The target is the ascorbate-specific PTS system EIIA component from Oscillospiraceae.

Target sequence: MISHLLHPQQIQLGAEADDWQQAAKLAGELLVRCGGVHQRYADAIVQTVQTEGAYMVLTKGFVLLHARPEYGVNRECAGVITLKNPVNFGAGDKDPVDVAVVFASPDQDGHVRFVQQIAELLMKDCFLNELRACSSPDELIAIVKKFEEQ

Starting minibinder: MSEIPEEIFEILEEEEESGEDERLRRLLREFRGNGSFPEGIFYQVFFIVLKELAEAEGFDLSDPEDRRRFRRKARRILRSLLRELEEERRRRRR

Folding the sequences together gives this model.
Amino acid sequence: MISHLLHPQQIQLGAEADDWQQAAKLAGELLVRCGGVHQRYADAIVQTVQTEGAYMVLTKGFVLLHARPEYGVNRECAGVITLKNPVNFGAGDKDPVDVAVVFASPDQDGHVRFVQQIAELLMKDCFLNELRACSSPDELIAIVKKFEEQ
Amino acid sequence: MSEIPEEIFEILEEEEESGEDERLRRLLREFRGNGSFPEGIFYQVFFIVLKELAEAEGFDLSDPEDRRRFRRKARRILRSLLRELEEERRRRRR
């Protein structure tokens, strides 16, 4: 359950970022500040987007930010940022992005499970629009839980 | 849209085991040109999973044993994702 990984301090609504690089840095910092990952992991997220492109943009407006666990994952953790001004990740018709989920897992099974869970949520109509419209971190967590239970 | 390498498609299509494998083969053909919702999400998720599986496990896809191990593991993950996609398709008919 993704909602079990989310705490209010790991959610930033209406964040300001000038470009994708700043957005990715903000997302990685959420996981560093909660103690879930080392700074090297957060740096690796930015480097991965830089070198491998925008494959992490899963659907229009949404990016799933992550890196390989060998860069330093202490425990499974996740965060969410919504952007006040959407930014381009270089994903063509999936740009611009205004919702980012960042996550880390110390092992491959947890990684695959998280990616499958986020995909299931994204396939549900209205999920992203409800995230965009929420006004507090607690409301965002409740939305995620609601869609997980459908 | 990010592209799954053609070699990966070939590896995934080398064997057929059941009717589920036929559905998987059909879906793989859809991936090559489909970026629309919700199938586009499935394609991107599958691409991420395969890419990271290949990198994390260090498979040498020119080695027959590694190629078989990769195919087996990737198909298992893909069948799981296909079941989720088909369940969501049924919900959306509602």

Every structure and binding outcome here is a prediction from a modeled interface, not a measurement.

## Variant 1

What happens when the starting binder takes Q44R in helix 3 and E84L in helix 4? It ranks better and becomes the incumbent. Arg44 still rests against target Leu58, but gives up the glutamine's hydrogen bonds to target Lys94 and the Tyr55 backbone, and brings a like charge near that lysine. Leu84 lies against target Gln116, whereas Glu84 sits beside the negative target Glu120. Relieving that repulsion may help, though neither substitution is tested alone.

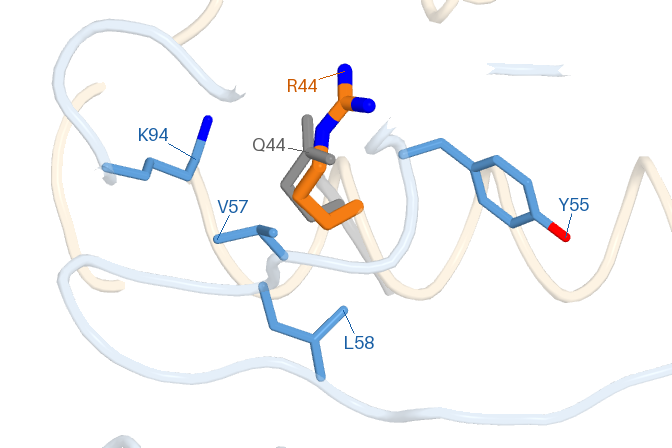
Q44R, old side chain gray and new orange, with target Tyr55, Leu58 and Lys94 in blue. The close-ups each come from a single predicted structure, whose polar contacts are dashed; only those that persist from model to model count as bonds in the text.

## Variant 2

How do two aromatic substitutions, F37W in helix 3 and R92F in helix 4, fare? They rank far worse, and the binder cannot be placed reliably. In the incumbent, Phe37 has no lasting target contact, while Arg92 hydrogen-bonds to the backbone of target Met123. A phenylalanine side chain cannot make that bond, but tryptophan's bulk could also be responsible.

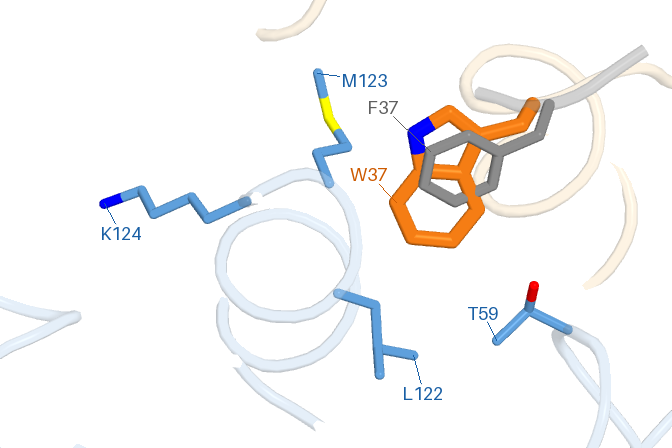
F37W with target Thr59, Leu122, Met123 and Lys124.

## Variant 3

What about E52D in helix 3 with R91V in helix 4? This pair ranks worse. Binder Glu52 hydrogen-bonds to target His66 and His111; aspartate, a carbon shorter, keeps only the bond to His111, suggesting that reach matters. Val91 also loses the arginine's faint contact with target Glu120 and Lys124.

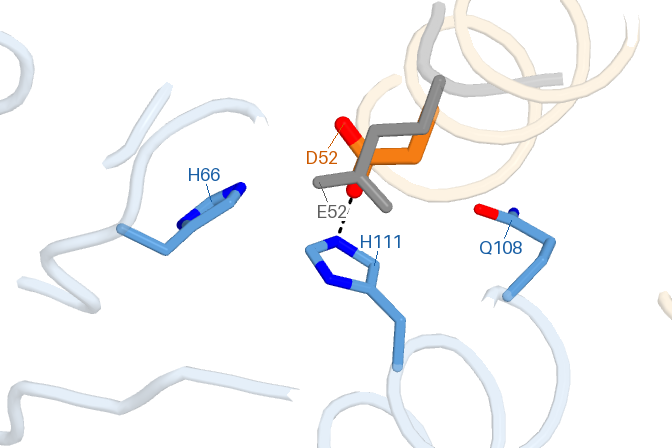
E52D with target His66, Gln108 and His111.

## Variant 4

Where does a variant with I41A in helix 3 and L84F in helix 4 land? It ranks far worse, with no dependable model of the complex. The incumbent's Ile41 nestles among target Thr59, Ala119, Leu122 and Met123, and alanine is probably too small to cover this largely nonpolar patch. Phenylalanine may also fit poorly where Leu84 meets target Gln116.

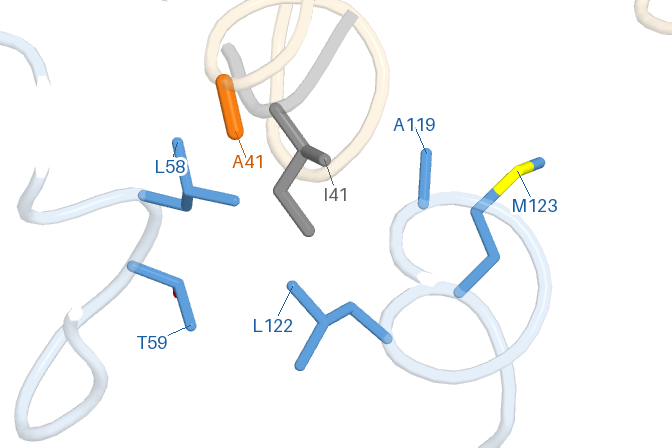
I41A with target Thr59, Ala119, Leu122 and Met123.

## Variant 5

What comes of F37R and F42I, both in helix 3? The variant ranks better, and both substitutions carry forward. Ile42 contacts target Met123 as the phenylalanine does, and neither residue at position 37 has a steady partner. Nearby, binder Ser36 gains hydrogen bonding and packing with target Thr59, so the benefit may be indirect.

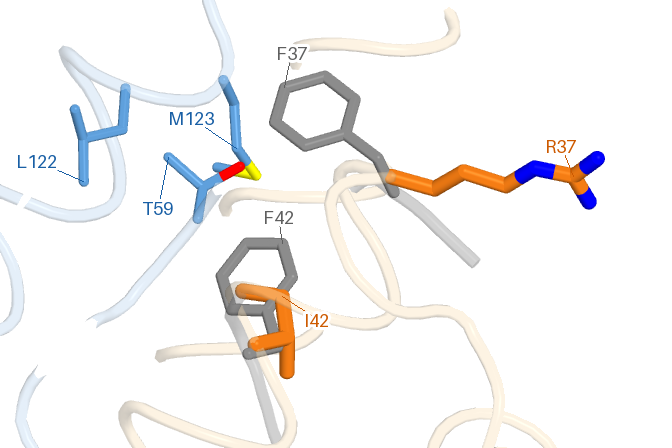
F42I and F37R with target Thr59, Leu122 and Met123.

## Variant 6

How does E52Y, alone in helix 3, compare? It ranks better and takes over as the incumbent. In the preceding design, binder Glu52 merely leans on target His111. Tyr52 lies against target Pro69, Gln108 and His111 and hydrogen-bonds to the backbone of Asp107 and Gln108. The gain belongs to this substitution, probably because tyrosine combines a broad ring for packing with a hydroxyl that can reach the backbone.

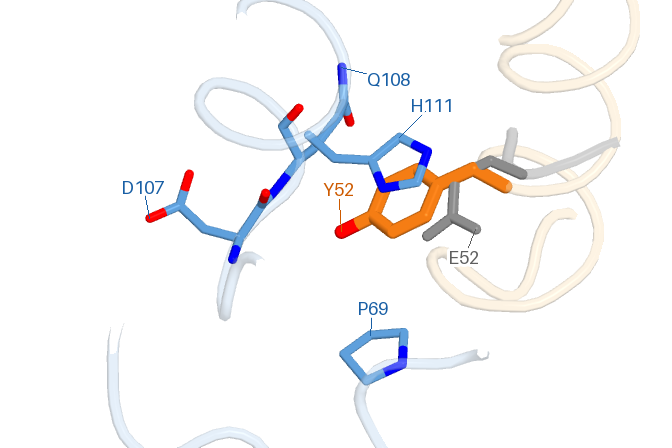
E52Y with target Pro69, Asp107, Gln108 and His111.

## Variant 7

What if E57L in helix 3 accompanies L84N in helix 4? The result ranks worse. Position 57 touches target Gln108 either way. Asn84 gains a hydrogen bond to target Glu120 but loses the leucine's packing with Gln116. A polar group must shed water to bond across an interface, so the new bond may not repay the lost nonpolar contact.

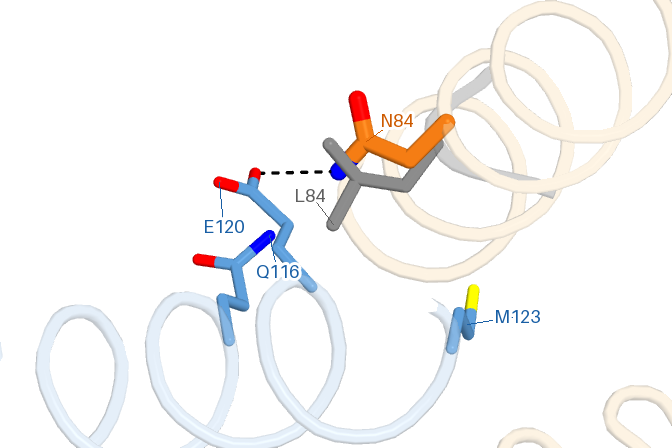
L84N with target Gln116, Glu120 and Met123.

## Variant 8

What follows from S36G in a loop and R44Q, which restores the starting glutamine? Together they rank far worse. Gly36 loses the serine's hydrogen bonds to target Thr59 and the Lys60 backbone, and may loosen the loop. Gln44 bonds to the backbone of target Tyr55 instead of Leu58 and no longer touches Lys94. Either substitution could weaken the predicted hold on this target loop.

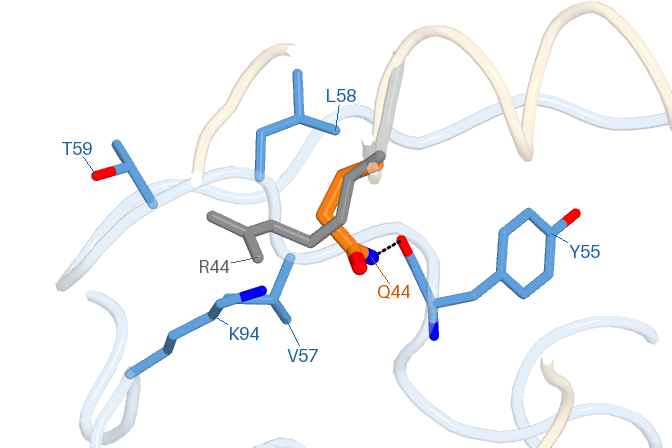
R44Q with target Tyr55, Leu58, Thr59 and Lys94.

## Variant 9

How does the binder respond to E55I in helix 3 and L81I in helix 4? It ranks worse and shifts on the target. Ile55 keeps contact with target Arg68 and removes a like charge near target Glu52, but Ile81 only grazes target Gln116, where leucine sits snugly. Binder Ser36 also loses its hydrogen bonds to target Thr59 and Lys60. These losses may outweigh any relief from repulsion.

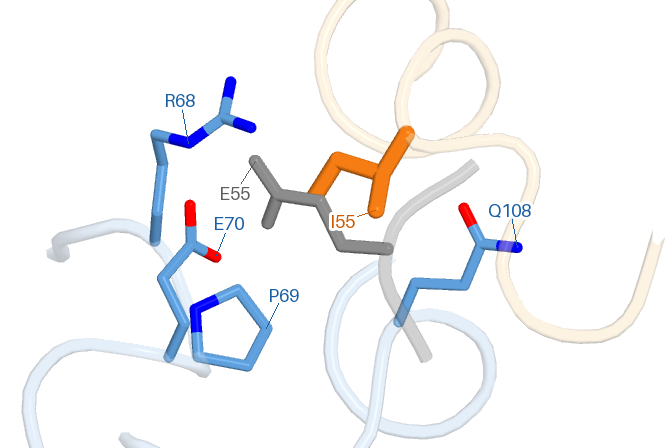
E55I, with the old binder laid onto the new pose, beside target Arg68, Pro69 and Glu70.

## Variant 10

What do the neighboring helix 4 substitutions S80A and L81Q do? They rank far worse, leaving the binding arrangement uncertain. The incumbent's Ser80 only brushes target Gln116, while Leu81 presses against it. Making that leucine polar seems the likelier cause, although the pairing prevents a firm conclusion.

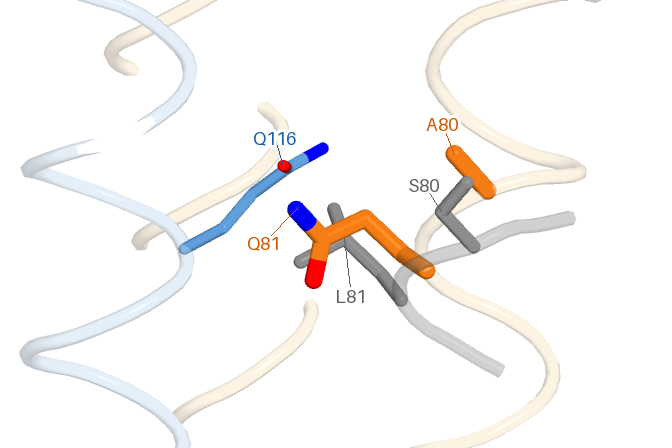
L81Q and S80A with target Gln116.

## Variant 11

How does M1N at the binder's N-terminus fare alongside R44L? The combination ranks worse. Leu44 retains packing with target Leu58 but loses the arginine's hydrogen bond to that backbone and its contact with target Lys94. Asn1 lacks Met1's backbone bond to target Glu52 and just skims Tyr55. Again, removing a like charge does not appear to offset lost contacts.

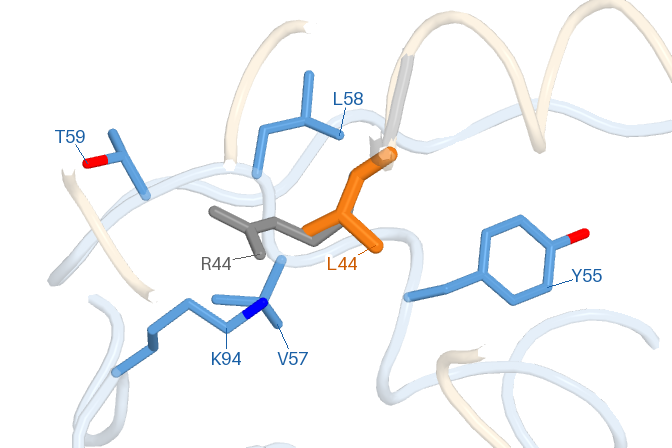
R44L with target Tyr55, Leu58 and Lys94.

## Variant 12

What is the effect of L50A in helix 3? It ranks about the same, so the incumbent stays. Neither side chain makes lasting contact with the target, which may explain the tolerance. Elsewhere, binder Val49 gains contact with target Val112 while binder Leu81 loses target Gln116.

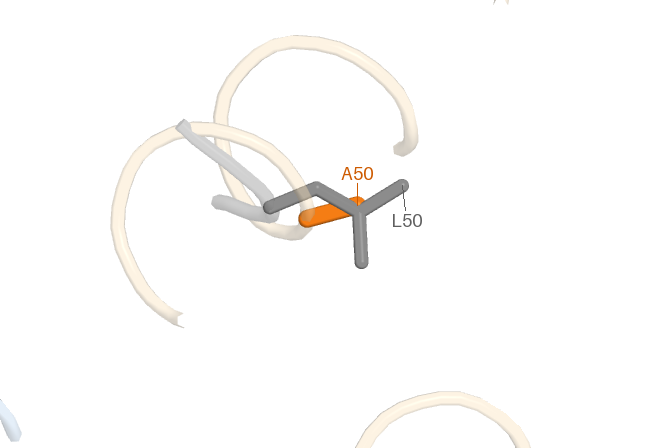
L50A, with no target residue close enough to draw.

## Variant 13

Where do R44W and Y52K, both in helix 3, leave the design? It ranks far worse, and no trustworthy placement emerges. Lysine lacks the ring and hydroxyl that Tyr52 presents to target Pro69, Gln108 and His111, while tryptophan may be too bulky beside target Leu58 and Lys94. Their separate costs are unknown.

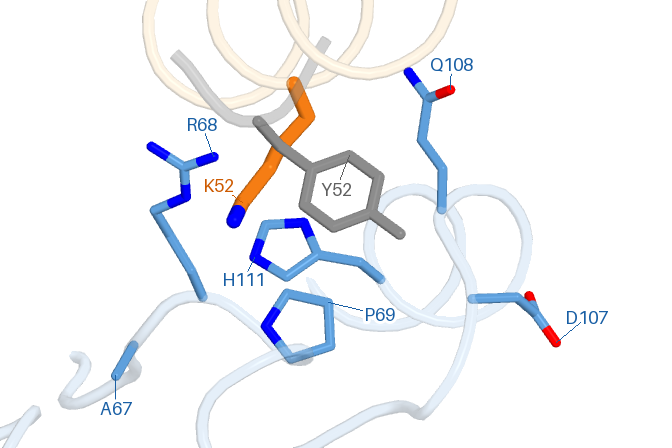
Y52K with target Arg68, Pro69, Gln108 and His111.

## Variant 14

What results from L53F in helix 3 and R91E in helix 4? This variant ranks worse. Phe53 meets target Gln108 just as leucine does, and Glu91 gives up the arginine's glancing contacts with target Lys124 and Gln150. Binder Leu81 also loses its packing with target Gln116. These small differences do not clearly explain the decline.

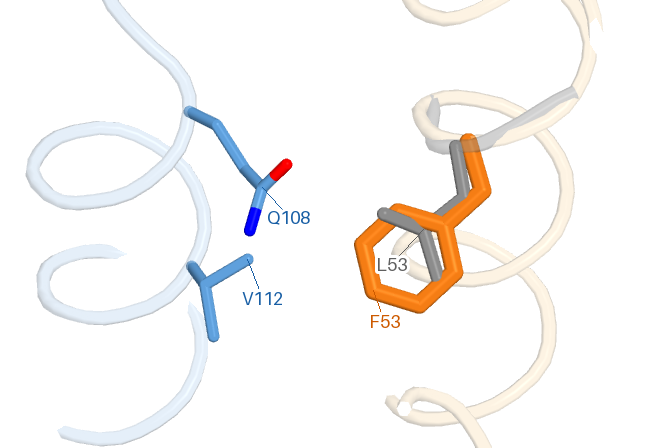
L53F with target Gln108 and Val112.

## Variant 15

How do P38L in helix 3 and L81F in helix 4 compare with the incumbent? They rank better, and both are kept. The partners stay the same: target Met123 for position 38 and target Gln116 for position 81. However, binder Arg37 now forms a salt bridge with target Asp125 and hydrogen-bonds to the backbone of Leu122 and Met123, while binder Ser36 and Arg44 lose their hydrogen bonds to the target loop around Thr59. Removing proline may let helix 3 resettle, and phenylalanine may cover Gln116 more fully.

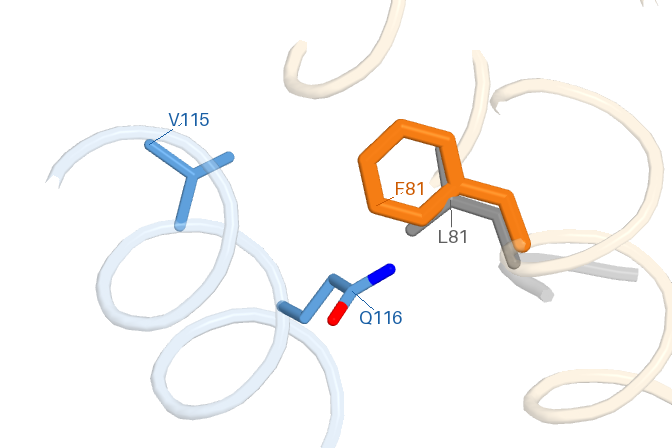
L81F with target Val115 and Gln116.

## Variant 16

What happens with V49P in helix 3 and R83E in helix 4? The pair ranks far worse. Val49 touches target Val112 and Val115, whereas proline keeps only Val112; position 83 has no steady contact either way. Binder Ile48 and Lys51 lose their packing with target Tyr55, and binder Tyr52 loses its bond to the target's Gln108 backbone. Proline lacks the amide hydrogen a helix relies on, so distortion of helix 3 is a plausible cause.

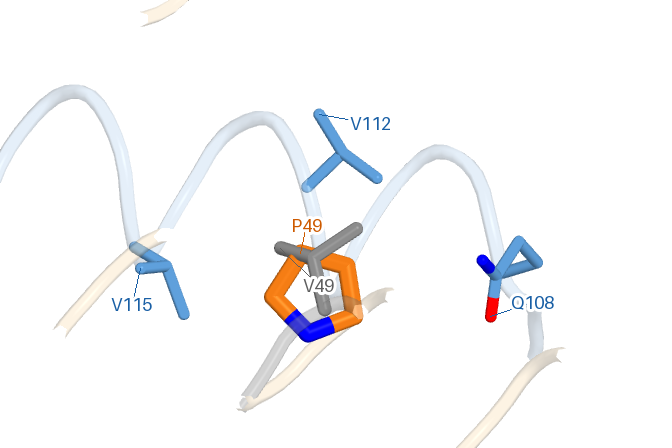
V49P with target Gln108, Val112 and Val115.

## What the predictions favor

The best design is variant 15, which carries F37R, P38L, F42I, Q44R, E52Y, L81F and E84L. It ranks far better than the start, and its interface is predicted with confidence.

Final sequence: MSEIPEEIFEILEEEEESGEDERLRRLLREFRGNGSRLEGIIYRVFFIVLKYLAEAEGFDLSDPEDRRRFRRKARRILRSFLRLLEEERRRRRR

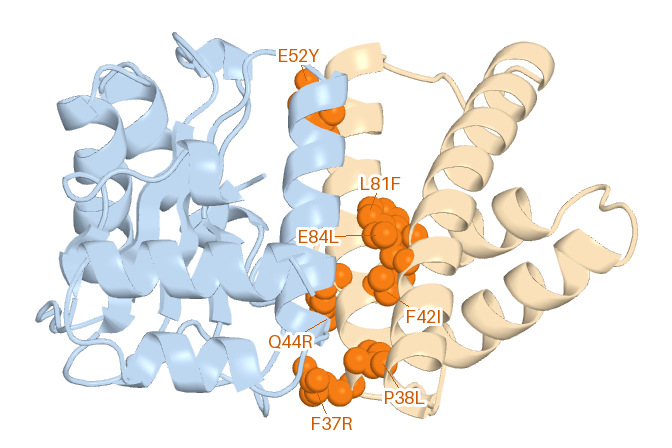
The final complex, target pale blue and binder pale orange, with side chains that differ from the start as orange spheres.

The predictions favor an unbroken helix 3 with a nonpolar face. Binder Leu38, Ile41 and Ile42 gather around target Met123; binder Val45 and Val49 cover target Val112, Val115 and Ala119; and binder Phe47 and Ile48 meet target Tyr55. Tyrosine at binder position 52, offering both packing and backbone hydrogen bonding, is the only improvement shown in isolation.

Around this face, the models favor long, positive side chains: binder Arg37 and Arg92 pair with target Asp125, and binder Lys51 with target Glu52. Arginine also appears preferable at position 44 despite nearby target Lys94. On helix 4, phenylalanine at 81 and leucine at 84 seem to suit target Gln116, although the evidence for positions 44, 81 and 84 comes from paired substitutions.

With the same caution, the predictions argue against proline in the middle of helix 3, a small residue at 41, aspartate or lysine at 52, and polar residues at 81 or 84.